A minibinder for a Chryseobacterium DUF6876 protein

The binder covers a mixed patch on a DUF6876 domain-containing protein from Chryseobacterium. Helices and loops there expose several tyrosines, with acidic side chains among them. No affinity has been measured for these designs: every structure and outcome here is a prediction.

Target sequence: MNSNNRTSANDLYNVYLVPEELHGYKDGYEFTEGVYDITTYENCLWLFDLILDQKTDADPETQIWCLKRMKQDFFMLTCKNKEGRKCAEIKNVEACFYFDDLTIIKKGKLFCLPIEENIY

Starting binder: SKETERRLEELREESDRLREKLKELRKERGGKEEPSEEEEKFLNRFFEVQDELYEIPLKYRRELEEAQ

Structure prediction before any mutation:
Amino acid sequence: MNSNNRTSANDLYNVYLVPEELHGYKDGYEFTEGVYDITTYENCLWLFDLILDQKTDADPETQIWCLKRMKQDFFMLTCKNKEGRKCAEIKNVEACFYFDDLTIIKKGKLFCLPIEENIY
Amino acid sequence: SKETERRLEELREESDRLREKLKELRKERGGKEEPSEEEEKFLNRFFEVQDELYEIPLKYRRELEEAQ
């Protein structure tokens, strides 16, 4: 049994309790401190590019993006609104990513972690 | 400490090499869903490296990065 440390990334990245200066990304998108750290330490900018490629910005609602391991280095990426309506699903995402899941909140052009949702 | 800083750097360097190797192996596999034996070996090593990295608290890692 060798998967005990592969819990949710959000459980490790849980220290973001006060607002910090936002970090710029492409095309006017911005990262909170938590998102900036996770992209830096987990090398997962590809995830945010994949999200942007889904071109869901026409919907102004808060989006909940979940990356979840299906097996080995294969993941599924889904997007739901706060009411649970699915607005995107990408199967067979291949990634070198340690954790079994990661949840990212997208509010317009701002990406934040769930723990950061109400402090910006 | 100095020893923790050196170990952190060693682990990050190995993690980066493993990520690049796995990226290459995924490309060679193409669209197949079953990893090669070599890919599984490097994936297991990646998990081992990351397990050790996460023994170092995130707060401490952040402080080291800010000091650079």
């Amino acid at each position: 049994m060798n998967s005990n440390n592969r819990t949710s990334a959000n459980d490790l990245y849980n220290v973001y309790l006060v607002p910090e200066e936002l970090h710029g990304y492409k095309d006017g998108y911005e990262f909170t401190e938590g998102v900036y750290d996770i992209t830096t330490y987990e090398n997962c900018l590809w995830l945010f590019d994949l999200i942007l490629d889904q071109k869901t910005d026409a919907d102004p609602e808060t989006q909940i993006w979940c990356l979840k391991r299906m097996k080995q280095d294969f993941f599924m990426l889904t997007c739901k609104n706060k009411e649970g309506r699915k607005c995107a699903e990408i199967k067979n995402v291949e990634a070198c990513f340690y954790f079994d899941d990661l949840t990212i909140i997208k509010k317009g052009k701002l990406f934040c972690l769930p723990i950061e949702e109400n402090i910006y | 400490s100095k020893e923790t800083e050196r170990r952190l750097e060693e682990l990050r360097e190995e993690s980066d090499r493993l990520r690049e190797k796995l990226k290459e192996l995924r490309k060679e596999r193409g669209g197949k869903e079953e990893p090669s034996e070599e890919e599984e070996k490097f994936l297991n090593r990646f998990f081992e490296v990351q397990d050790e990295l996460y023994e170092i608290p995130l707060k401490y890692r952040r402080e080291l990065e800010e000091a650079q």

The binder has 68 residues, forming two helices joined by a loop. Its first helix lays Arg19 against target Glu42, Asn43 and Cys96. Its second sets Phe46, Phe47, Gln50, Asp51 and Tyr54 around target Tyr98, then runs past target Tyr41. Each round makes swaps in the current lead, initially this starting binder, and is compared with it.

Round 1 tries R12H+L58M+R61K, and predicted affinity falls. In the lead, binder Leu58 rests on target Tyr13 and Tyr41, Arg61 grazes that same Tyr41, and Arg12 has no lasting contact. The variant cannot be placed reliably, so the cause is unclear.

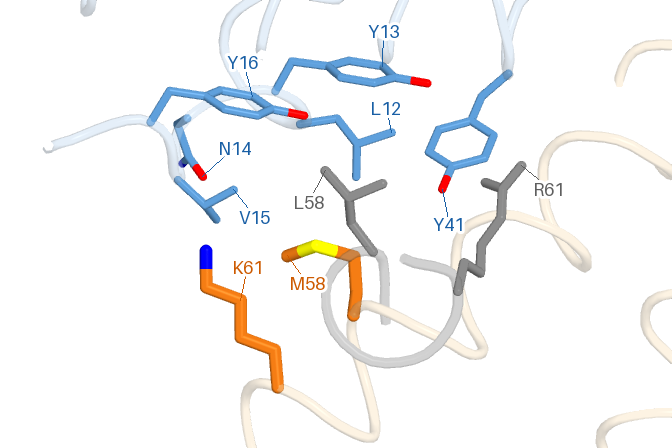
L58M and R61K, overlaid on the lead's pose near target Tyr13 and Tyr41, with old side chains gray, new ones orange and target residues blue. Each close-up shows one of several predicted models, with close polar atoms joined by dashes; the discussion ignores those that don't recur across predictions.

Round 2 makes the single swap Y54R, which lowers predicted affinity. Binder Tyr54, on the second helix, packs against target Leu12, Glu42, Tyr98 and Phe99 and hydrogen bonds to that glutamate. The variant has no dependable pose, but a flexible, charged arginine probably substitutes poorly for a ring in this largely hydrophobic nook.

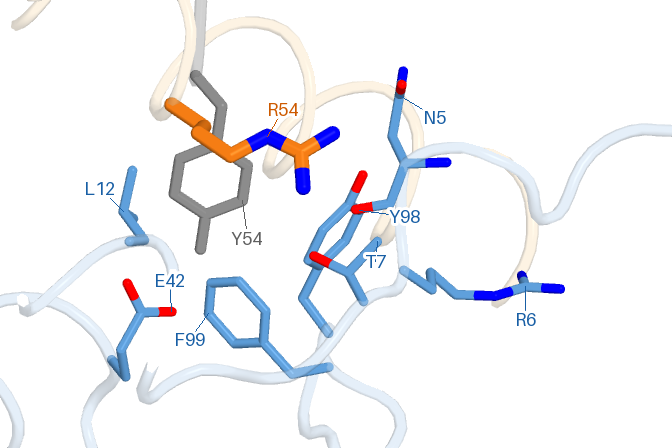
Y54R, overlaid on the lead's pose near target Leu12, Glu42, Tyr98 and Phe99.

With E39I+F47H+D51E in round 3, predicted affinity falls sharply. The swaps remove a like-charge pairing of binder Glu39 with target Asp73, but also alter two partners of target Tyr98: Phe47, which packs against it, and Asp51, which hydrogen bonds to it. Disturbing those may be costly, though the new placement is too uncertain to tell.

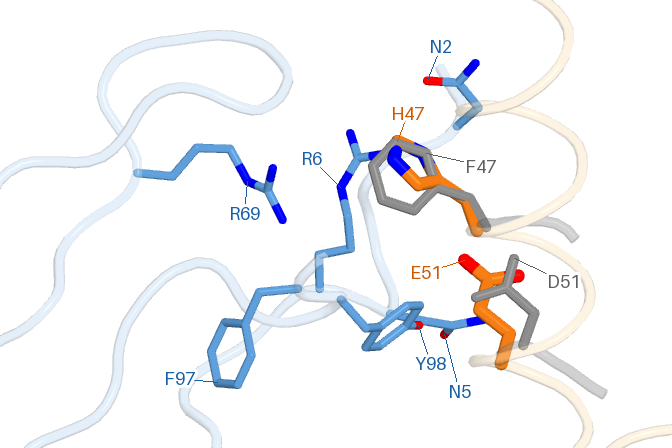
F47H and D51E, overlaid on the lead's pose near target Arg6 and Tyr98.

Round 4 brings D51R+Y54F+L58M and a large fall in predicted affinity. Binder position 51 reverses its charge beside target Tyr98, and position 54 loses the hydroxyl available to target Glu42. Either could matter, and no trustworthy pose emerges to separate them from the methionine.

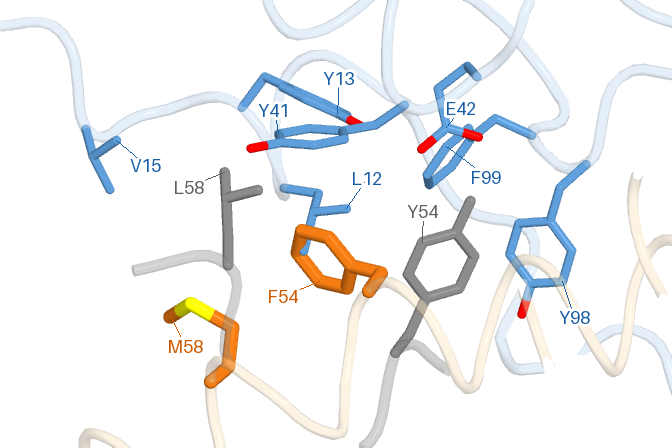
Y54F and L58M, overlaid on the lead's pose near target Leu12, Tyr13 and Glu42.

Round 5 combines R19Q+F47N+P57L, and predicted affinity rises sharply. The binder shifts on the target. Its Gln19 keeps arginine's hydrogen bond to the backbone of target Glu42 and now packs against target Cys96. Asn47 only brushes target Tyr98, where phenylalanine packed. Leu57 meets target Tyr41, which proline did not steadily touch, and removing a proline may also regularize the second helix. Binder Gln50 gains a hydrogen bond to the backbone of that Tyr41. The three swaps carry forward together in the current lead.

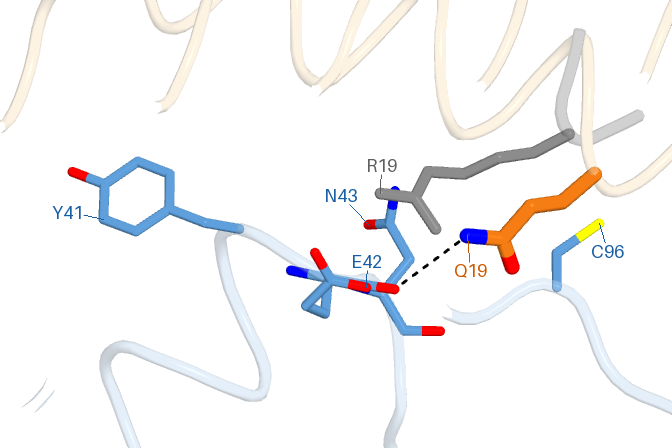
R19Q beside target Glu42, Asn43 and Cys96.

Round 6 tests the reversal Q19R, and predicted affinity drops steeply. Arginine forms a salt bridge with target Glu42, yet binder Gln50 loses its hydrogen bonds to target Tyr41 and Glu42, and binder Phe46 leaves target Phe97. This isolates a preference for glutamine at position 19, perhaps because the smaller, neutral side chain lets both helices settle against the target.

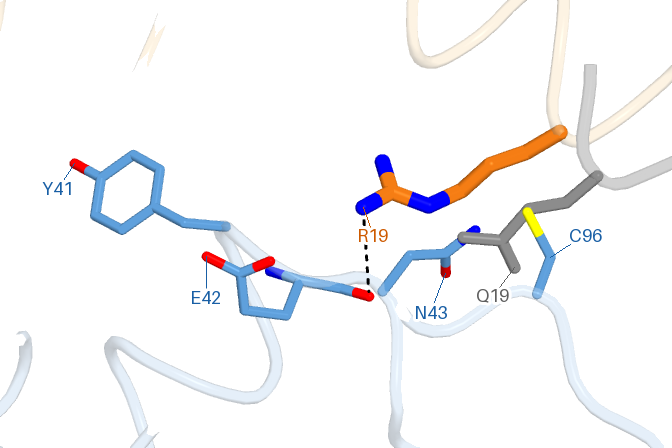
Q19R beside target Tyr41, Glu42, Asn43 and Cys96.

For G30E+N47A+Y54F in round 7, the fall in predicted affinity is large. In the lead, binder Gly30 sits in the loop without steady contact, Asn47 skims target Tyr98, and Tyr54 hydrogen bonds to both target Tyr13 and Glu42. Phenylalanine cannot make those bonds, although losing a flexible loop glycine could also hurt. The variant's pose is unresolved.

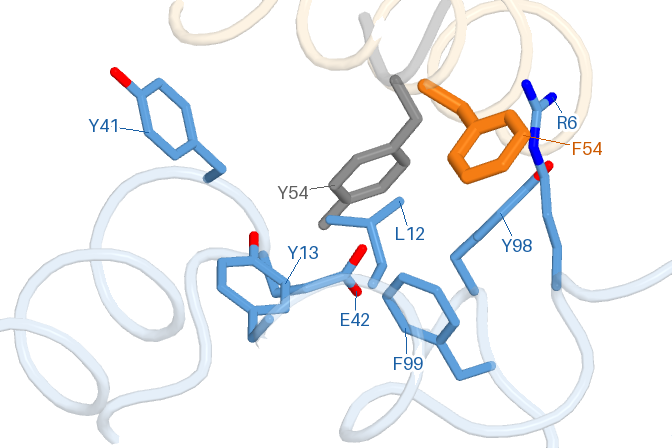
Y54F, overlaid on the lead's pose near target Tyr13, Glu42 and Tyr98.

Round 8 changes one loop residue, P35L, and predicted affinity rises. Proline hardly reaches target Gln72, whereas leucine lies against target Gln72, Asp73 and Phe74. Binder Arg26 also gains a salt bridge with that aspartate. A longer hydrophobic side chain, or a less constrained backbone, plausibly helps the loop fit. Leu35 joins the current lead.

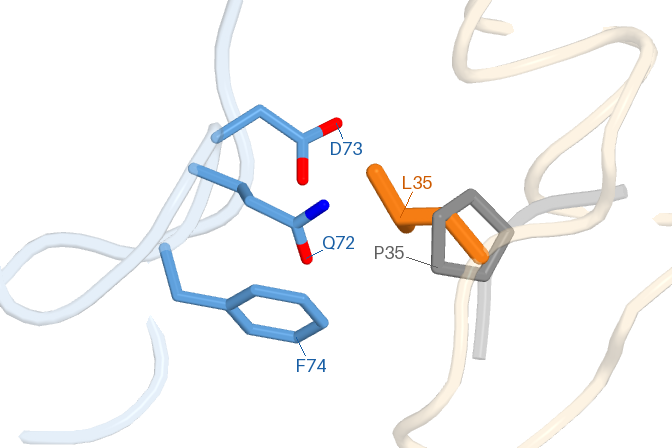
P35L beside target Gln72, Asp73 and Phe74.

Round 9 introduces S15R+Q19R+Y54F, and predicted affinity falls a long way. Binder Ser15, which just reaches target Asn43, becomes much bulkier. Arg19 returns after faring poorly alone, and position 54 again gives up its hydroxyl. With no reliable placement, their shares cannot be judged.

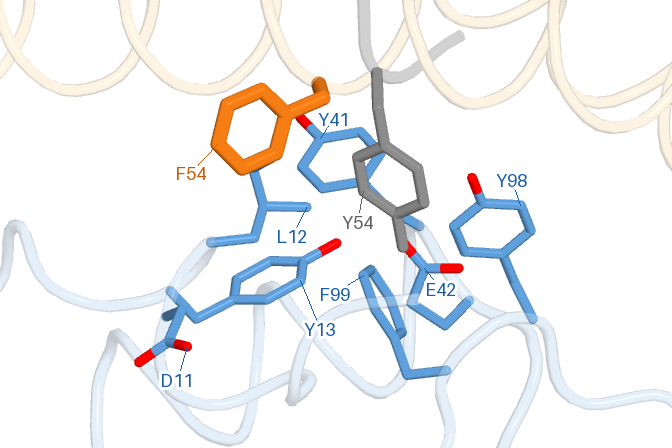
Y54F among target Leu12, Tyr13, Glu42 and Tyr98.

In round 10, L58M+R61K+E65R raises predicted affinity. All three lie late in the second helix. Binder Met58 extends leucine's contact with target Leu12 to target Tyr13. Arg61 had hydrogen bonded to the backbone of that Leu12 and touched target Val15; Lys61 instead forms salt bridges with target Glu33 and Asp37. Arg65 rests on target Leu17, where glutamate had no steady partner. Added positive charge likely suits this acidic area. All three enter the current lead. Two of them were in round 1, so their value may depend on the accompanying swaps or the shifted pose.

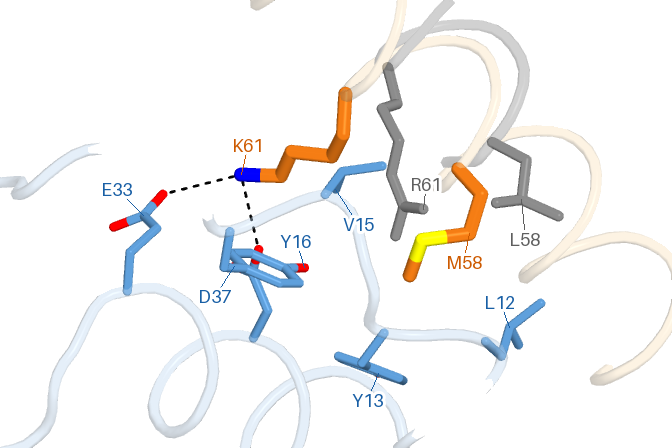
R61K and L58M near target Leu12, Tyr13, Glu33 and Asp37, with the old binder overlaid on the new pose.

Round 11 tries R12H+D16L+L18I on the first helix, and predicted affinity holds about level. Binder His12 keeps arginine's packing on target Thr40 and Tyr41 and adds a hydrogen bond to the threonine's backbone. Leu16 touches target Asn43 as aspartate did, and position 18 stays out of contact. Similar packing may explain the similar result. The current lead is kept.

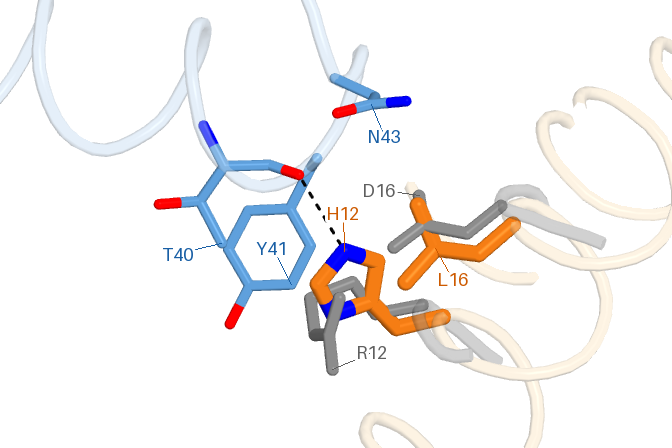
R12H and D16L beside target Thr40, Tyr41 and Asn43.

Round 12 makes E9D+R12H+I56V, and predicted affinity falls heavily. Binder positions 9 and 56 have no steady target contact before or after, while His12 bonds to the backbone of target Thr40 much as in the previous round. Binder Tyr54 loses its hydrogen bond to target Tyr13. Aspartate and valine are poorer helix formers than the residues they replace, which may contribute, but the contacts do not fully explain the drop.

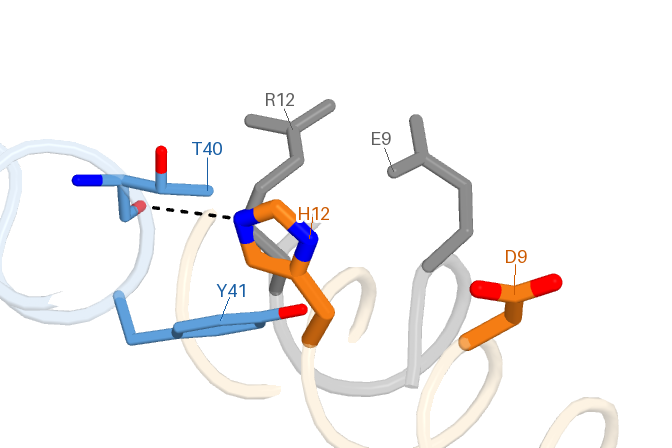
R12H and E9D with target Thr40 and Tyr41.

Predicted affinity falls with K61L in round 13. Leucine finds target Tyr13 but forfeits lysine's salt bridges to target Glu33 and Asp37. Because this swap stands alone, it suggests that pairing with those acids is worth more than an extra hydrophobic contact.

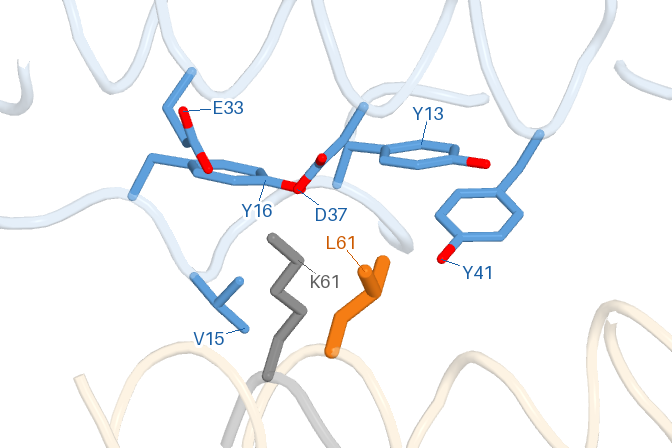
K61L near target Tyr13, Glu33 and Asp37.

Round 14 applies D16E+E33Q+L57I, giving a steep fall in predicted affinity. In the binder's loop, Glu33 had a salt bridge with target Lys71 and a backbone hydrogen bond to target Gln72; neutral Gln33 lies against target Phe74 instead. Binder Arg26 also loses target Asp73. Glu16 scarcely reaches target Asn43, which aspartate packed against, and Ile57 stays on target Tyr41. The lost charge pairs are a plausible cause, though no swap is isolated.

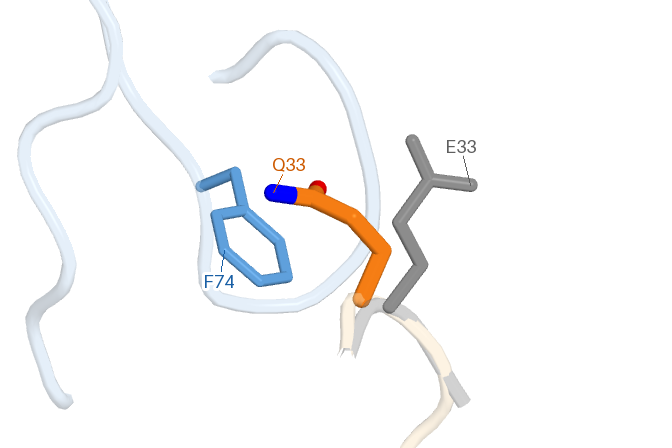
E33Q beside target Phe74, with the old binder overlaid on the new pose.

Round 15 tests L8I+L43F+Y54F, and predicted affinity goes far down. Binder Ile8 sits more fully on target Tyr41 than leucine did, and Phe43 gains a glancing contact with target Cys96. Phe54, however, retains only target Leu12 and Tyr13, losing both of tyrosine's hydrogen bonds and its packing on target Tyr41, Glu42, Tyr98 and Phe99. The hydroxyl seems to hold the ring in place.

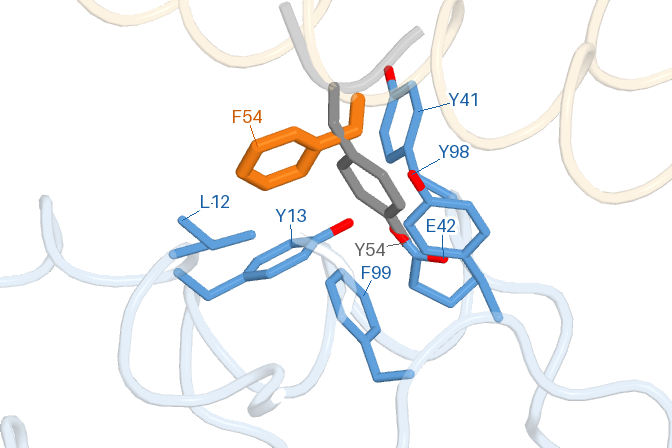
Y54F with target Leu12, Tyr13, Tyr41, Glu42, Tyr98 and Phe99.

L8M+R12T+Q50M lowers predicted affinity in round 16. Binder Met50 still lies on target Tyr98, but cannot reproduce glutamine's hydrogen bonds to target Glu42 and the backbone of target Tyr41. The short Thr12 gives up arginine's packing on target Thr40 and only grazes Tyr41, while Met8 remains as peripheral as leucine. Both the lost bonds and the shorter reach may count.

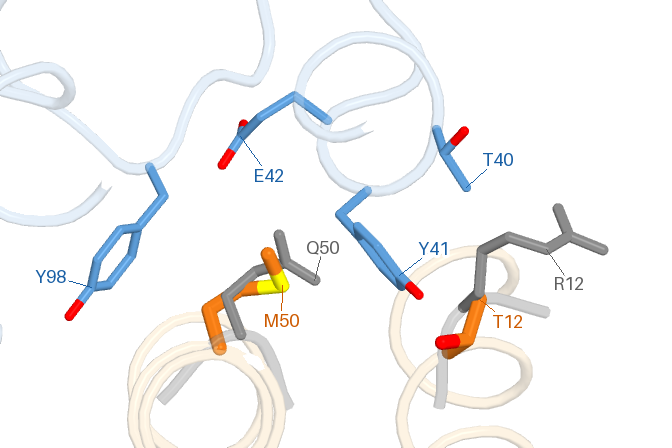
Q50M and R12T near target Thr40, Tyr41, Glu42 and Tyr98.

Round 17 tries N44S+Y54F+R65E, and predicted affinity falls sharply. Binder position 44 has no steady contact either way. Glu65 merely brushes target Val15 and Leu17, where arginine packed on the leucine, and Phe54 again keeps only target Leu12 and Tyr13. Every variant carrying Y54F shows a large predicted fall, which points to the hydroxyl even though that swap is never made alone.

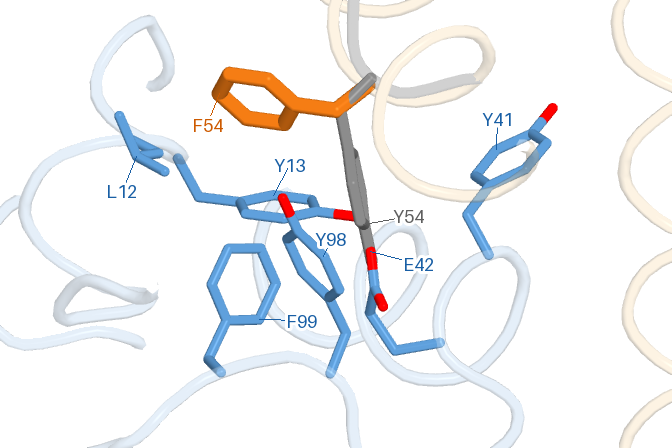
Y54F near target Leu12, Tyr13, Glu42 and Phe99.

The best design overall comes from round 10 and carries R19Q+P35L+F47N+P57L+L58M+R61K+E65R. Its predicted affinity is far above the starting binder's, and its interface is modelled with confidence.

Final binder: SKETERRLEELREESDRLQEKLKELRKERGGKEELSEEEEKFLNRFNEVQDELYEILMKYKRELREAQ

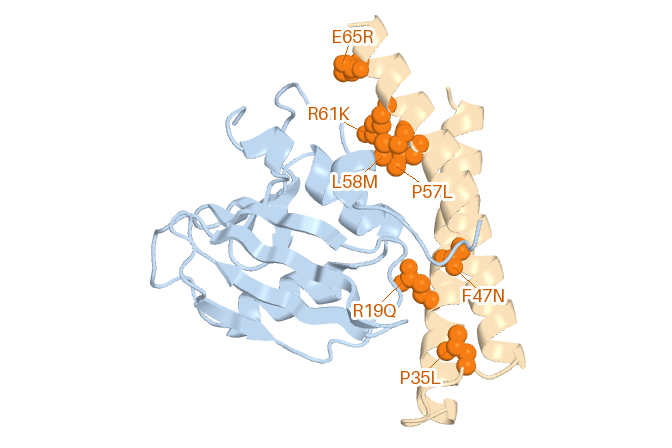
The final complex, with the target pale blue, the binder pale orange and side chains that differ from the start as orange spheres.

The predictions favor a binder centered on tyrosine at position 54, with its ring among target Leu12, Tyr41, Tyr98 and Phe99 and hydrogen bonds to target Tyr13 and Glu42. Around it they favor neutral amides at binder positions 19 and 50, bonding to the target backbone at Glu42 and Tyr41. Binder Phe46 and Asp51 flank target Tyr98, and hydrophobic residues at 57 and 58 cover target Tyr41, Leu12 and Tyr13, though none of these four is tested alone.

At the edges, the predictions favor matched charges: binder Lys61 against target Glu33 and Asp37 and, less directly supported, binder Glu33 against target Lys71 and Arg26 against target Asp73. Leucine is preferred to proline at binder position 35, although its own contacts do not persist in the final model. The things to avoid are arginine at 19 or 54, leucine at 61, and probably any swap that strips the hydrogen-bonding group from 50 or 54 or the charge from binder position 33.